Editing a nanobody against an XRE family regulator

The target, an XRE family transcriptional regulator from Bacillota, or possibly one domain of it: MLRLRQERQQRGLTQVKLSGMTGIASTDISAIENGWKRPYPGWKKRIAKALGVYGPKADQLFEEIR

The starting nanobody (VHH): QVQLQESGGGLVQAGGSLRLSCAASGSSVSESVSTWYRQAPGKQREWVATMMINGLTIYASSVEGRFTLSRDNAKNTVYLQMNSLKPEDTAVYYCNLRRGLDSYWGQGTQVTVSS

The predicted pose of the binder on its target:
Amino acid sequence: MLRLRQERQQRGLTQVKLSGMTGIASTDISAIENGWKRPYPGWKKRIAKALGVYGPKADQLFEEIR
Amino acid sequence: QVQLQESGGGLVQAGGSLRLSCAASGSSVSESVSTWYRQAPGKQREWVATMMINGLTIYASSVEGRFTLSRDNAKNTVYLQMNSLKPEDTAVYYCNLRRGLDSYWGQGTQVTVSS
């Protein structure tokens, strides 16, 4: 499971709300969070921006956590 | 060093209003995601509202229409205006700032709503 889920939930965002903020389908956000889909580089940027995560730490959103 | 100070809590009758403040130092509220949580005795901490960096606000369904977030960048402060308060809003309210992946918490302010 990716760190993205933790950071999204800590902000009170549903997958649907993040979908509306990023233009990425909520099913794709779910697949990304579960590790089933690798996000495109442009999607990584939009997700990080939506969460307020800047710079090289943004890649940490897409790392698996336990 | 980032520090957050909540204030504005107190005792109020049902139907009343309070405005909570979260004053920050060491980090800018305009560059942070600001979140309010609350915790009532014996309950889990509950998300209340979030202001994103661009100013977008989102609310828990239990408070939407009654609570309003705002911020004053000059005072480096986030506000939670709480109207039409109910006894079930009784809790300690906590301010959280997230800058990137870093998270900062205040010590909380008590809100008590009597019937």

The site on the target is mostly helical. It combines a polar stretch (Arg3, Glu7, Gln10, Arg11), loop residues Gly12 and Leu13, the nonpolar Met21 and Leu51, and a loop from Gly52 to Tyr54 that leads toward Lys57 and Gln60. Numbering is sequential along each chain and follows no antibody scheme.

Every structure and binding effect here is computed, and none is measured. Each round edits the reference, meaning the best design so far.

Round 1. Q: In the binder's CDR2, Ile53 rests against target Gly52 and Tyr54. What does I53H do? A: Predicted affinity rises, and this becomes the reference. Histidine keeps both contacts and hydrogen-bonds to the target's Tyr54 and Lys49 backbone, so its polar ring probably adds something a hydrocarbon cannot.

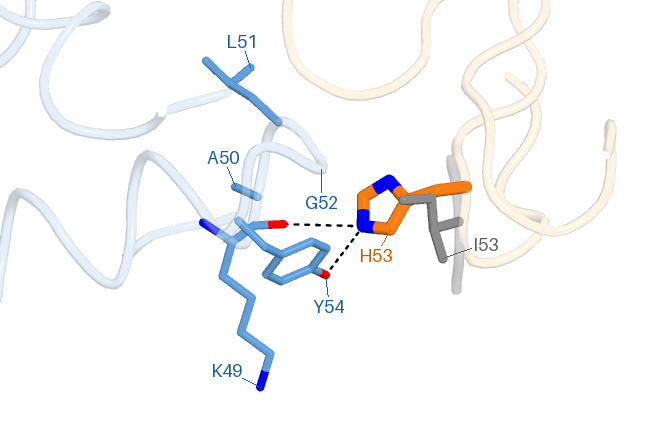
I53H beside target Lys49, Gly52 and Tyr54, with the old side chain gray, the new one orange and target residues blue. The close-ups each come from a single predicted structure, whose polar contacts are dashed; the text follows the consensus of the predictions, so the two can differ.

Round 2. Q: Binder Thr50 (CDR2) and Gly100 (CDR3) hydrogen-bond to target Arg11. Also in CDR3, Arg98 engages target Glu7 and Gln10, and Leu101 nestles among target Arg3, Glu7, Val53, Lys57 and Gln60. How do T50Y, R98V, G100F and L101I fare together? A: Predicted affinity falls sharply. The binder cannot be placed reliably, and no single edit can be blamed.

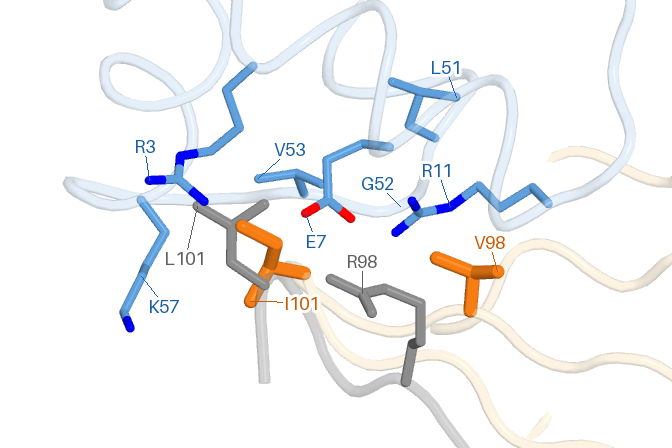
L101I and R98V with target Arg3, Glu7, Arg11 and Val53.

Round 3. Q: Binder Leu101 also makes a backbone hydrogen bond to target Arg3. What about L101Y alone? A: There is a large fall in predicted affinity. No dependable complex emerges, perhaps because tyrosine's long, rigid side chain fits the leucine's niche poorly.

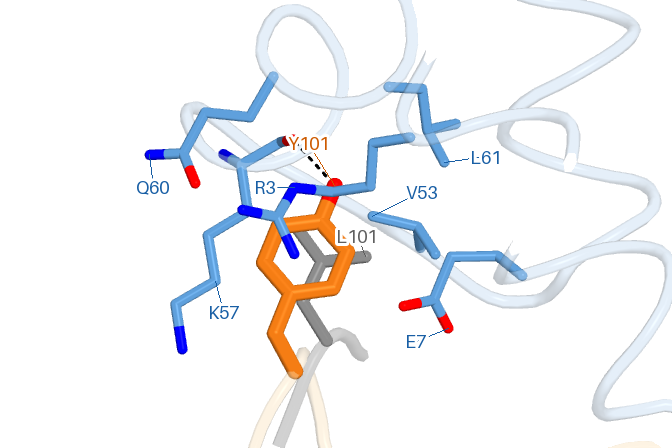
L101Y among target Arg3, Glu7, Val53, Lys57 and Gln60.

Round 4. Q: Binder Gly100 meets target Arg11 through its own backbone. What happens with G100N? A: Predicted affinity rises, and the edit is kept. Asparagine trades that bond for one to the target's Tyr54 backbone, suggesting that a small polar side chain helps fasten CDR3 to this loop.

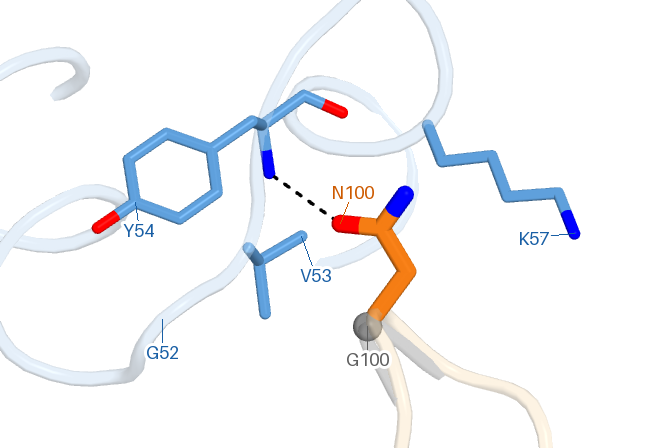
G100N near target Gly52, Val53, Tyr54 and Lys57.

Round 5. Q: Binder Arg98 forms a salt bridge with target Glu7, which the binder's Leu101 also touches. What do R98Y and L101F bring? A: Predicted affinity falls steeply. The binding geometry is uncertain, so lost charge pairing and aromatic crowding are only possible explanations.

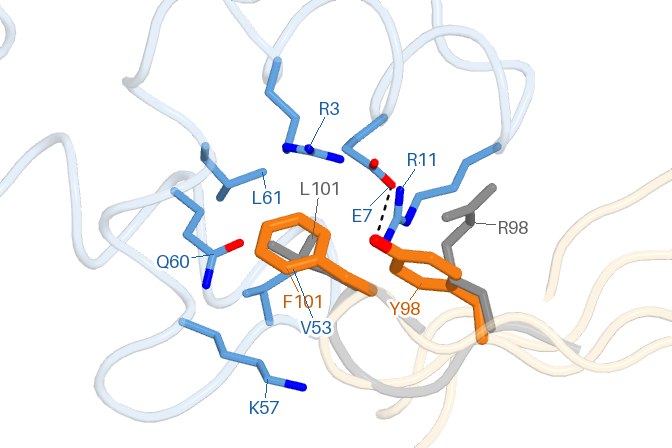
L101F and R98Y with target Glu7, Arg11, Val53 and Gln60.

Round 6. Q: Binder Ser28 in CDR1 has no lasting target contact, while Arg98 bonds to target Glu7 and Gln10 near the positive Arg3 and Arg11. How about S28P with R98K? A: Predicted affinity rises, and both carry forward. Lysine keeps those bonds and stays near target Arg11 but not Arg3, which may ease repulsion. Binder Arg99 also replaces His53 in bonding to target Tyr54. The proline's share cannot be separated out.

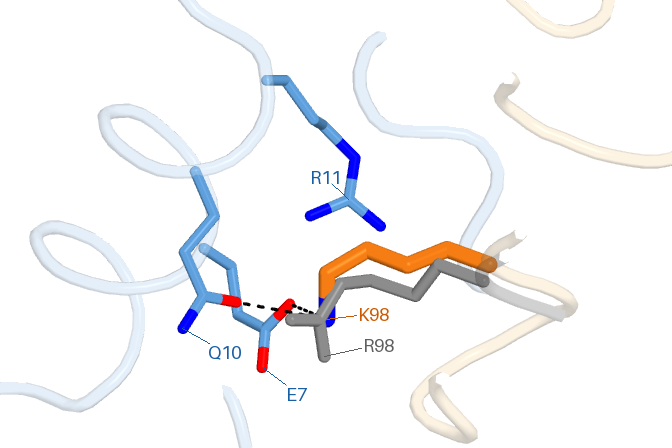
R98K beside target Glu7, Gln10 and Arg11.

Round 7. Q: Binder His53, Lys98 and Asn100 bond to target Lys49, Glu7 and Tyr54 respectively, while binder Asn54 has no regular partner. What follows from H53I, N54S, K98N and N100D? A: Predicted affinity falls. The Lys49 bond and Glu7 salt bridge disappear, although binder Asp100 adds backbone bonds to target Arg11 and Gly52. The design also becomes more negative, but these mixed changes identify no clear cause.

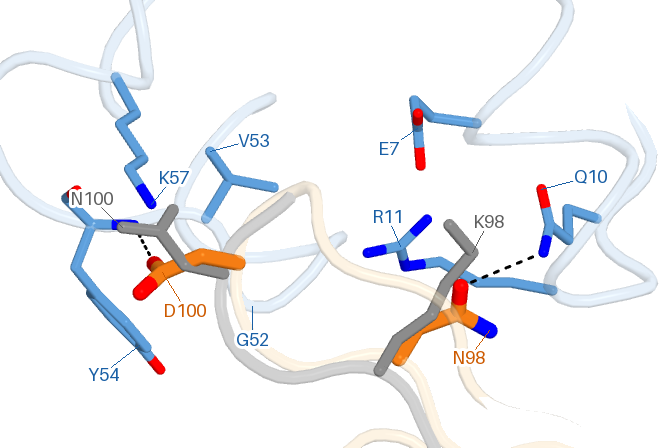
N100D and K98N with target Glu7, Gln10, Arg11 and Tyr54.

Round 8. Q: In CDR2, binder Met52 lies against target Arg11, Leu13 and Leu51. What does M52D do? A: Predicted affinity falls a long way. Aspartate holds no stable contact, probably because a short, charged side chain is a poor match for a leucine-lined patch.

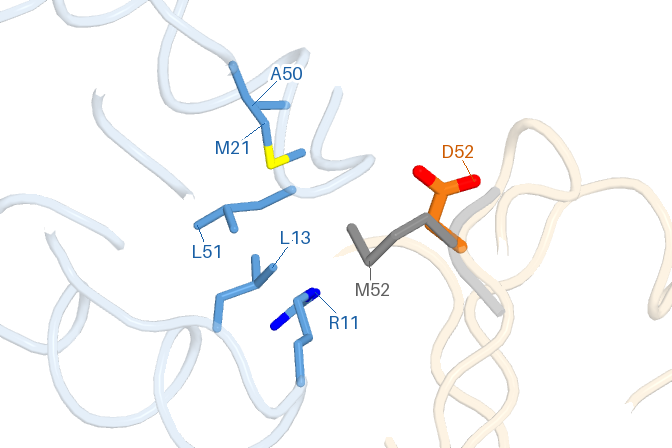
M52D near target Arg11, Leu13, Met21 and Leu51.

Round 9. Q: Binder Ser32 (CDR1) and Asn54 (CDR2) lack persistent contacts, His53 meets target Lys49 and Gly52, and binder Lys98 pairs with target Glu7. How do S32L, H53I, N54G and K98R fare? A: Predicted affinity rises, and all four enter the reference. Binder Leu32 and Gly54 find no steady partners, Ile53 touches target Gly52, and binder Arg98 bonds to target Gln10 without the salt bridge. Framework Trp47 gains contact with target Arg11, but the contacts do not readily explain the rise.

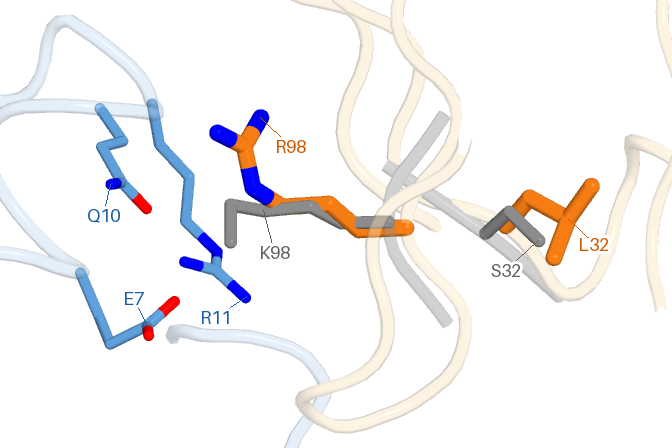
K98R and S32L, shown with target Glu7, Gln10 and Arg11.

Round 10. Q: Binder Thr50 bonds to the target's Arg11 backbone, and binder Arg98 to target Gln10. What about T50L with R98K? A: The pair brings a steep fall in predicted affinity. Lysine restores the salt bridge to target Glu7, but leucine touches target Leu13 and loses threonine's hydrogen bond, the likelier source of trouble.

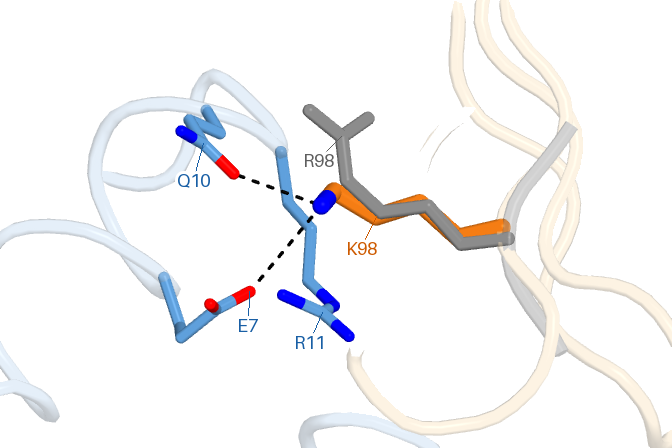
R98K with target Glu7, Gln10 and Arg11.

Round 11. Q: Binder Thr50 both leans on and bonds to target Arg11. What does T50I do alone? A: Predicted affinity falls sharply, and the modelled placement is unreliable. Isoleucine is branched like threonine but larger and without a hydroxyl, which suggests that the hydroxyl, the compact size or both matter.

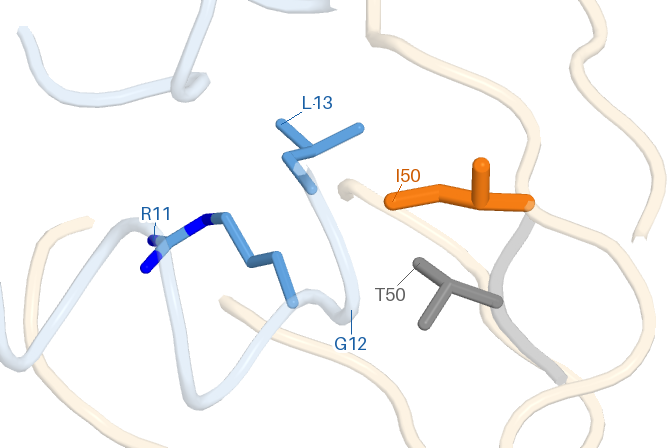
T50I beside target Arg11, Gly12 and Leu13.

Round 12. Q: In CDR2, binder Met52 and Leu56 touch target Leu51 and Met21 respectively. What comes of M52F and L56R? A: Predicted affinity holds roughly level, and the reference stays. Phenylalanine reaches target Arg11, Leu13 and Met21, while arginine keeps the Met21 contact. One nonpolar arrangement seems to stand in for another.

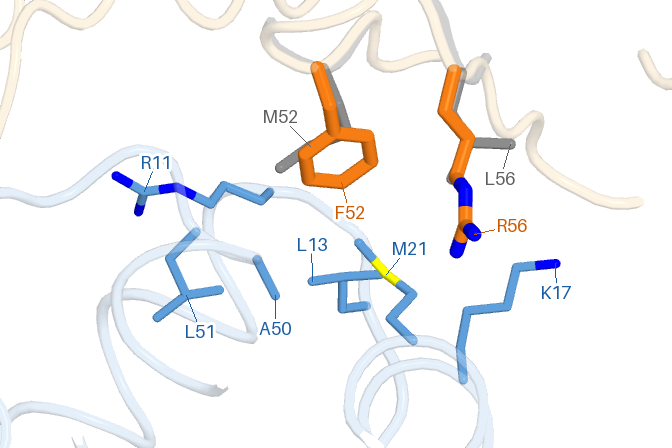
M52F and L56R near target Arg11, Leu13, Met21 and Leu51.

Round 13. Q: Binder Ile58 in CDR2 covers target Gly12 and Leu13, next to the backbone held by binder Thr50. How do T50I and I58L fare? A: Predicted affinity falls far below the reference. Binder Ile50 touches target Arg11 without the hydrogen bond, and binder Leu58 shifts to target Lys17. Given round 11, T50I could account for the fall by itself.

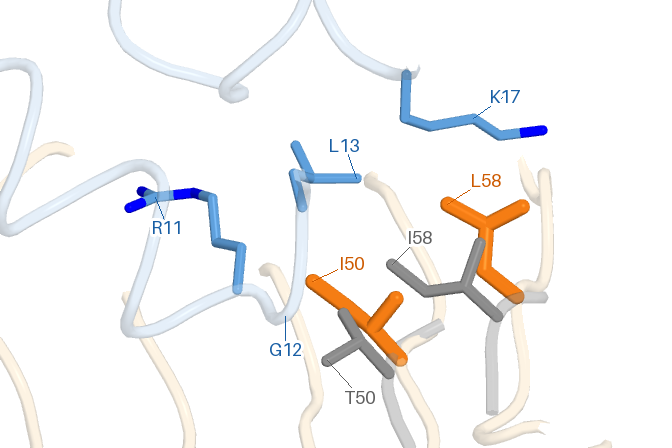
I58L and T50I with target Arg11, Gly12, Leu13 and Lys17.

Round 14. Q: Binder Leu101 sits among target Arg3, Glu7, Val53, Lys57 and Gln60. What does L101H do? A: Predicted affinity falls heavily, with no trustworthy bound arrangement. Although most of these neighbors have polar tips, their carbon stems may form a niche better suited to leucine than to a polar ring.

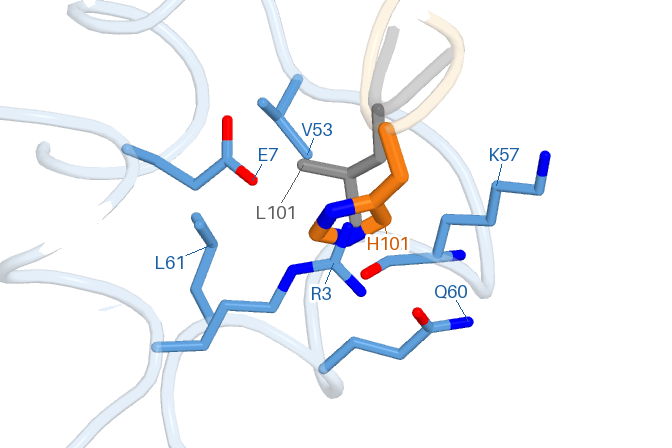
L101H overlaid on the reference pose, with target Arg3, Glu7, Val53 and Lys57.

Round 15. Q: Binder Ile58 lies over target Gly12 and Leu13. What happens with I58F? A: Predicted affinity falls steeply. The ring contacts target Leu13 and Lys17 but not Gly12, and binder Leu56 loses target Met21. The extra bulk plausibly unseats this part of CDR2.

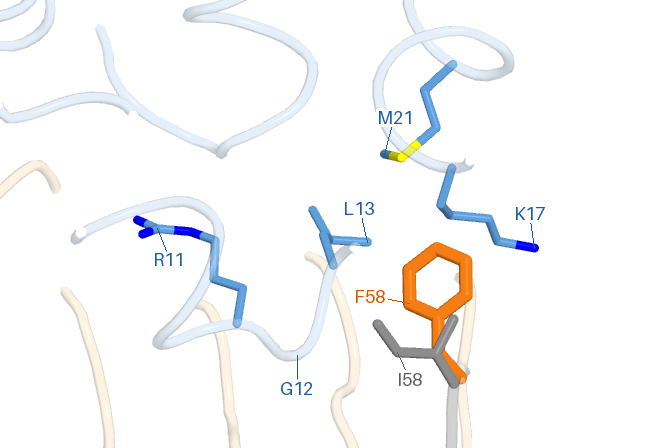
I58F near target Gly12, Leu13, Lys17 and Met21.

Round 16. Q: Binder Thr35 (CDR1) and Arg99 (CDR3) just graze target Gln10 and Tyr54 respectively. Binder Asn100 bonds to that tyrosine's backbone, and Asp102 forms a salt bridge with target Lys57. What about T35I, R99E, N100Y and D102Y? A: The result is a large fall in predicted affinity. Binder Ile35 reaches target Arg11, but in CDR3 Glu99 has no stable partner, Tyr100 loses the backbone bond, and Tyr102 swaps the salt bridge for a hydrogen bond and packing. The polar losses may contribute, though none is tested alone.

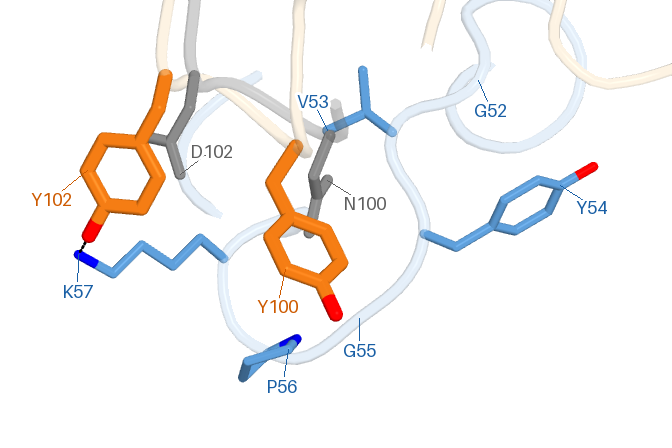
N100Y and D102Y with target Val53, Tyr54 and Lys57.

Round 17. Q: Binder Leu101 spans from target Arg3 and Glu7 across to Val53, Lys57 and Gln60. How does L101P fare? A: Predicted affinity falls sharply, and no clear binding mode appears. Proline has less reach and restricts the backbone, so it may underfill the niche or distort CDR3.

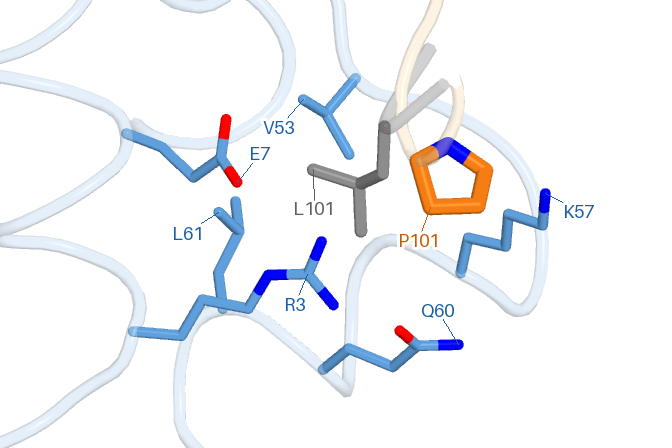
L101P overlaid on the reference pose, with target Arg3, Glu7, Val53 and Gln60.

Round 18. Q: With binder Leu101 in that same niche beside target Val53, what does L101W do? A: Predicted affinity falls a long way. Tryptophan keeps leucine's neighbors, reaches target Leu61 and bonds to target Gln60. However, binder Arg98 and Asp102 lose their bonds to target Gln10 and Lys57, suggesting that the big ring fits at the expense of the surrounding loop.

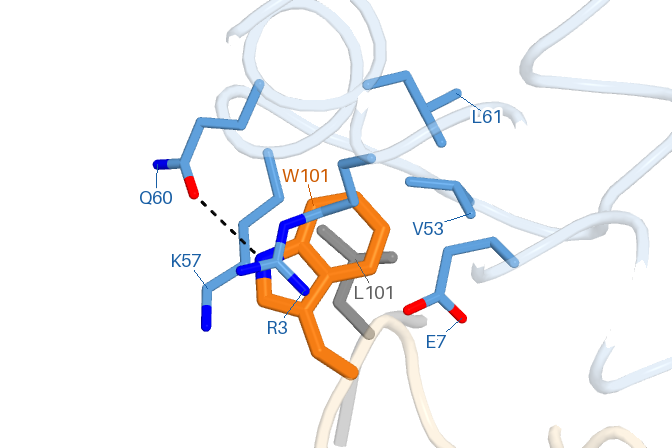
L101W among target Val53, Lys57, Gln60 and Leu61.

Round 19. Q: Binder Pro28 has no lasting contact, while Ile58 touches target Gly12 and Leu13. What do P28S and I58F give? A: Predicted affinity falls steeply. Serine finds no steady partner, and phenylalanine again trades target Gly12 for Lys17. As in round 15, I58F is probably enough to explain the result.

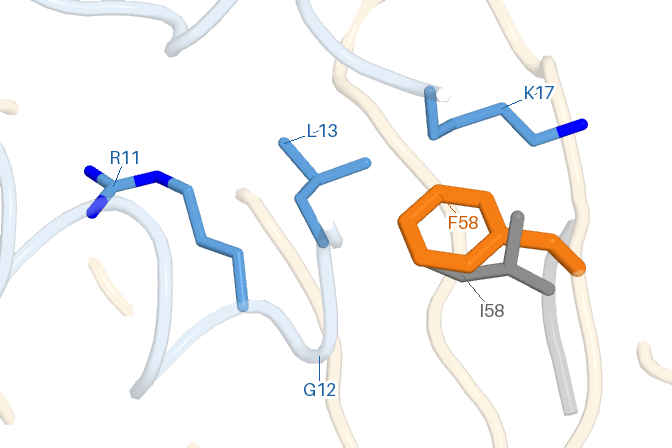
I58F beside target Gly12, Leu13 and Lys17.

The best design comes from round 9, with predicted affinity far above the start. It carries S28P, S32L, N54G and G100N, while positions 53 and 98 are back to their original residues. Of the retained edits, only G100N is tested alone.

The final sequence: QVQLQESGGGLVQAGGSLRLSCAASGSPVSELVSTWYRQAPGKQREWVATMMIGGLTIYASSVEGRFTLSRDNAKNTVYLQMNSLKPEDTAVYYCNLRRNLDSYWGQGTQVTVSS

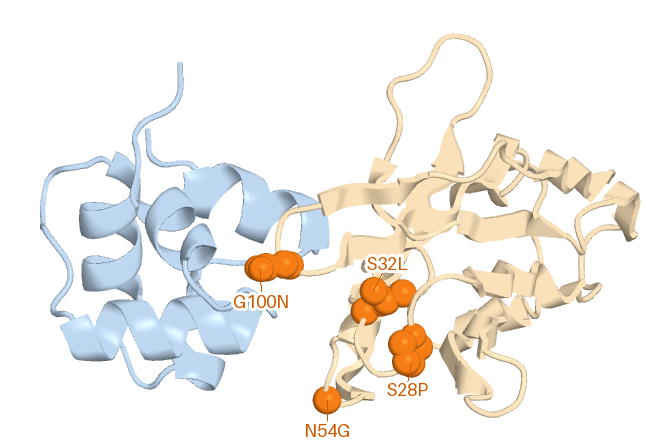
The final complex, with the target pale blue, the binder pale orange and side chains that differ from the start as orange spheres.

So what does this target want from a binder? In CDR3, the predictions favor leucine at 101, tucked among target Arg3, Glu7, Val53, Lys57 and Gln60. They also favor asparagine at 100, bonded to the target's Tyr54 backbone. Arginine or lysine at 98 reaches target Gln10, with the Glu7 salt bridge apparently optional. Aspartate at 102 pairs with target Lys57, though its value is never isolated.

In CDR2, the predictions favor threonine at 50 for the target's Arg11 backbone, a sizeable nonpolar residue at 52, and isoleucine at 58 over target Gly12 and Leu13. Binder Ile53 and Leu56, with framework Tyr37 and Trp47, complete the modelled interface.

The predictions argue against larger nonpolar residues at 50, aspartate at 52, phenylalanine at 58, and aromatic rings or proline at 101. Here a bigger side chain can gain contacts and still lower predicted affinity, so check what its neighbors lose.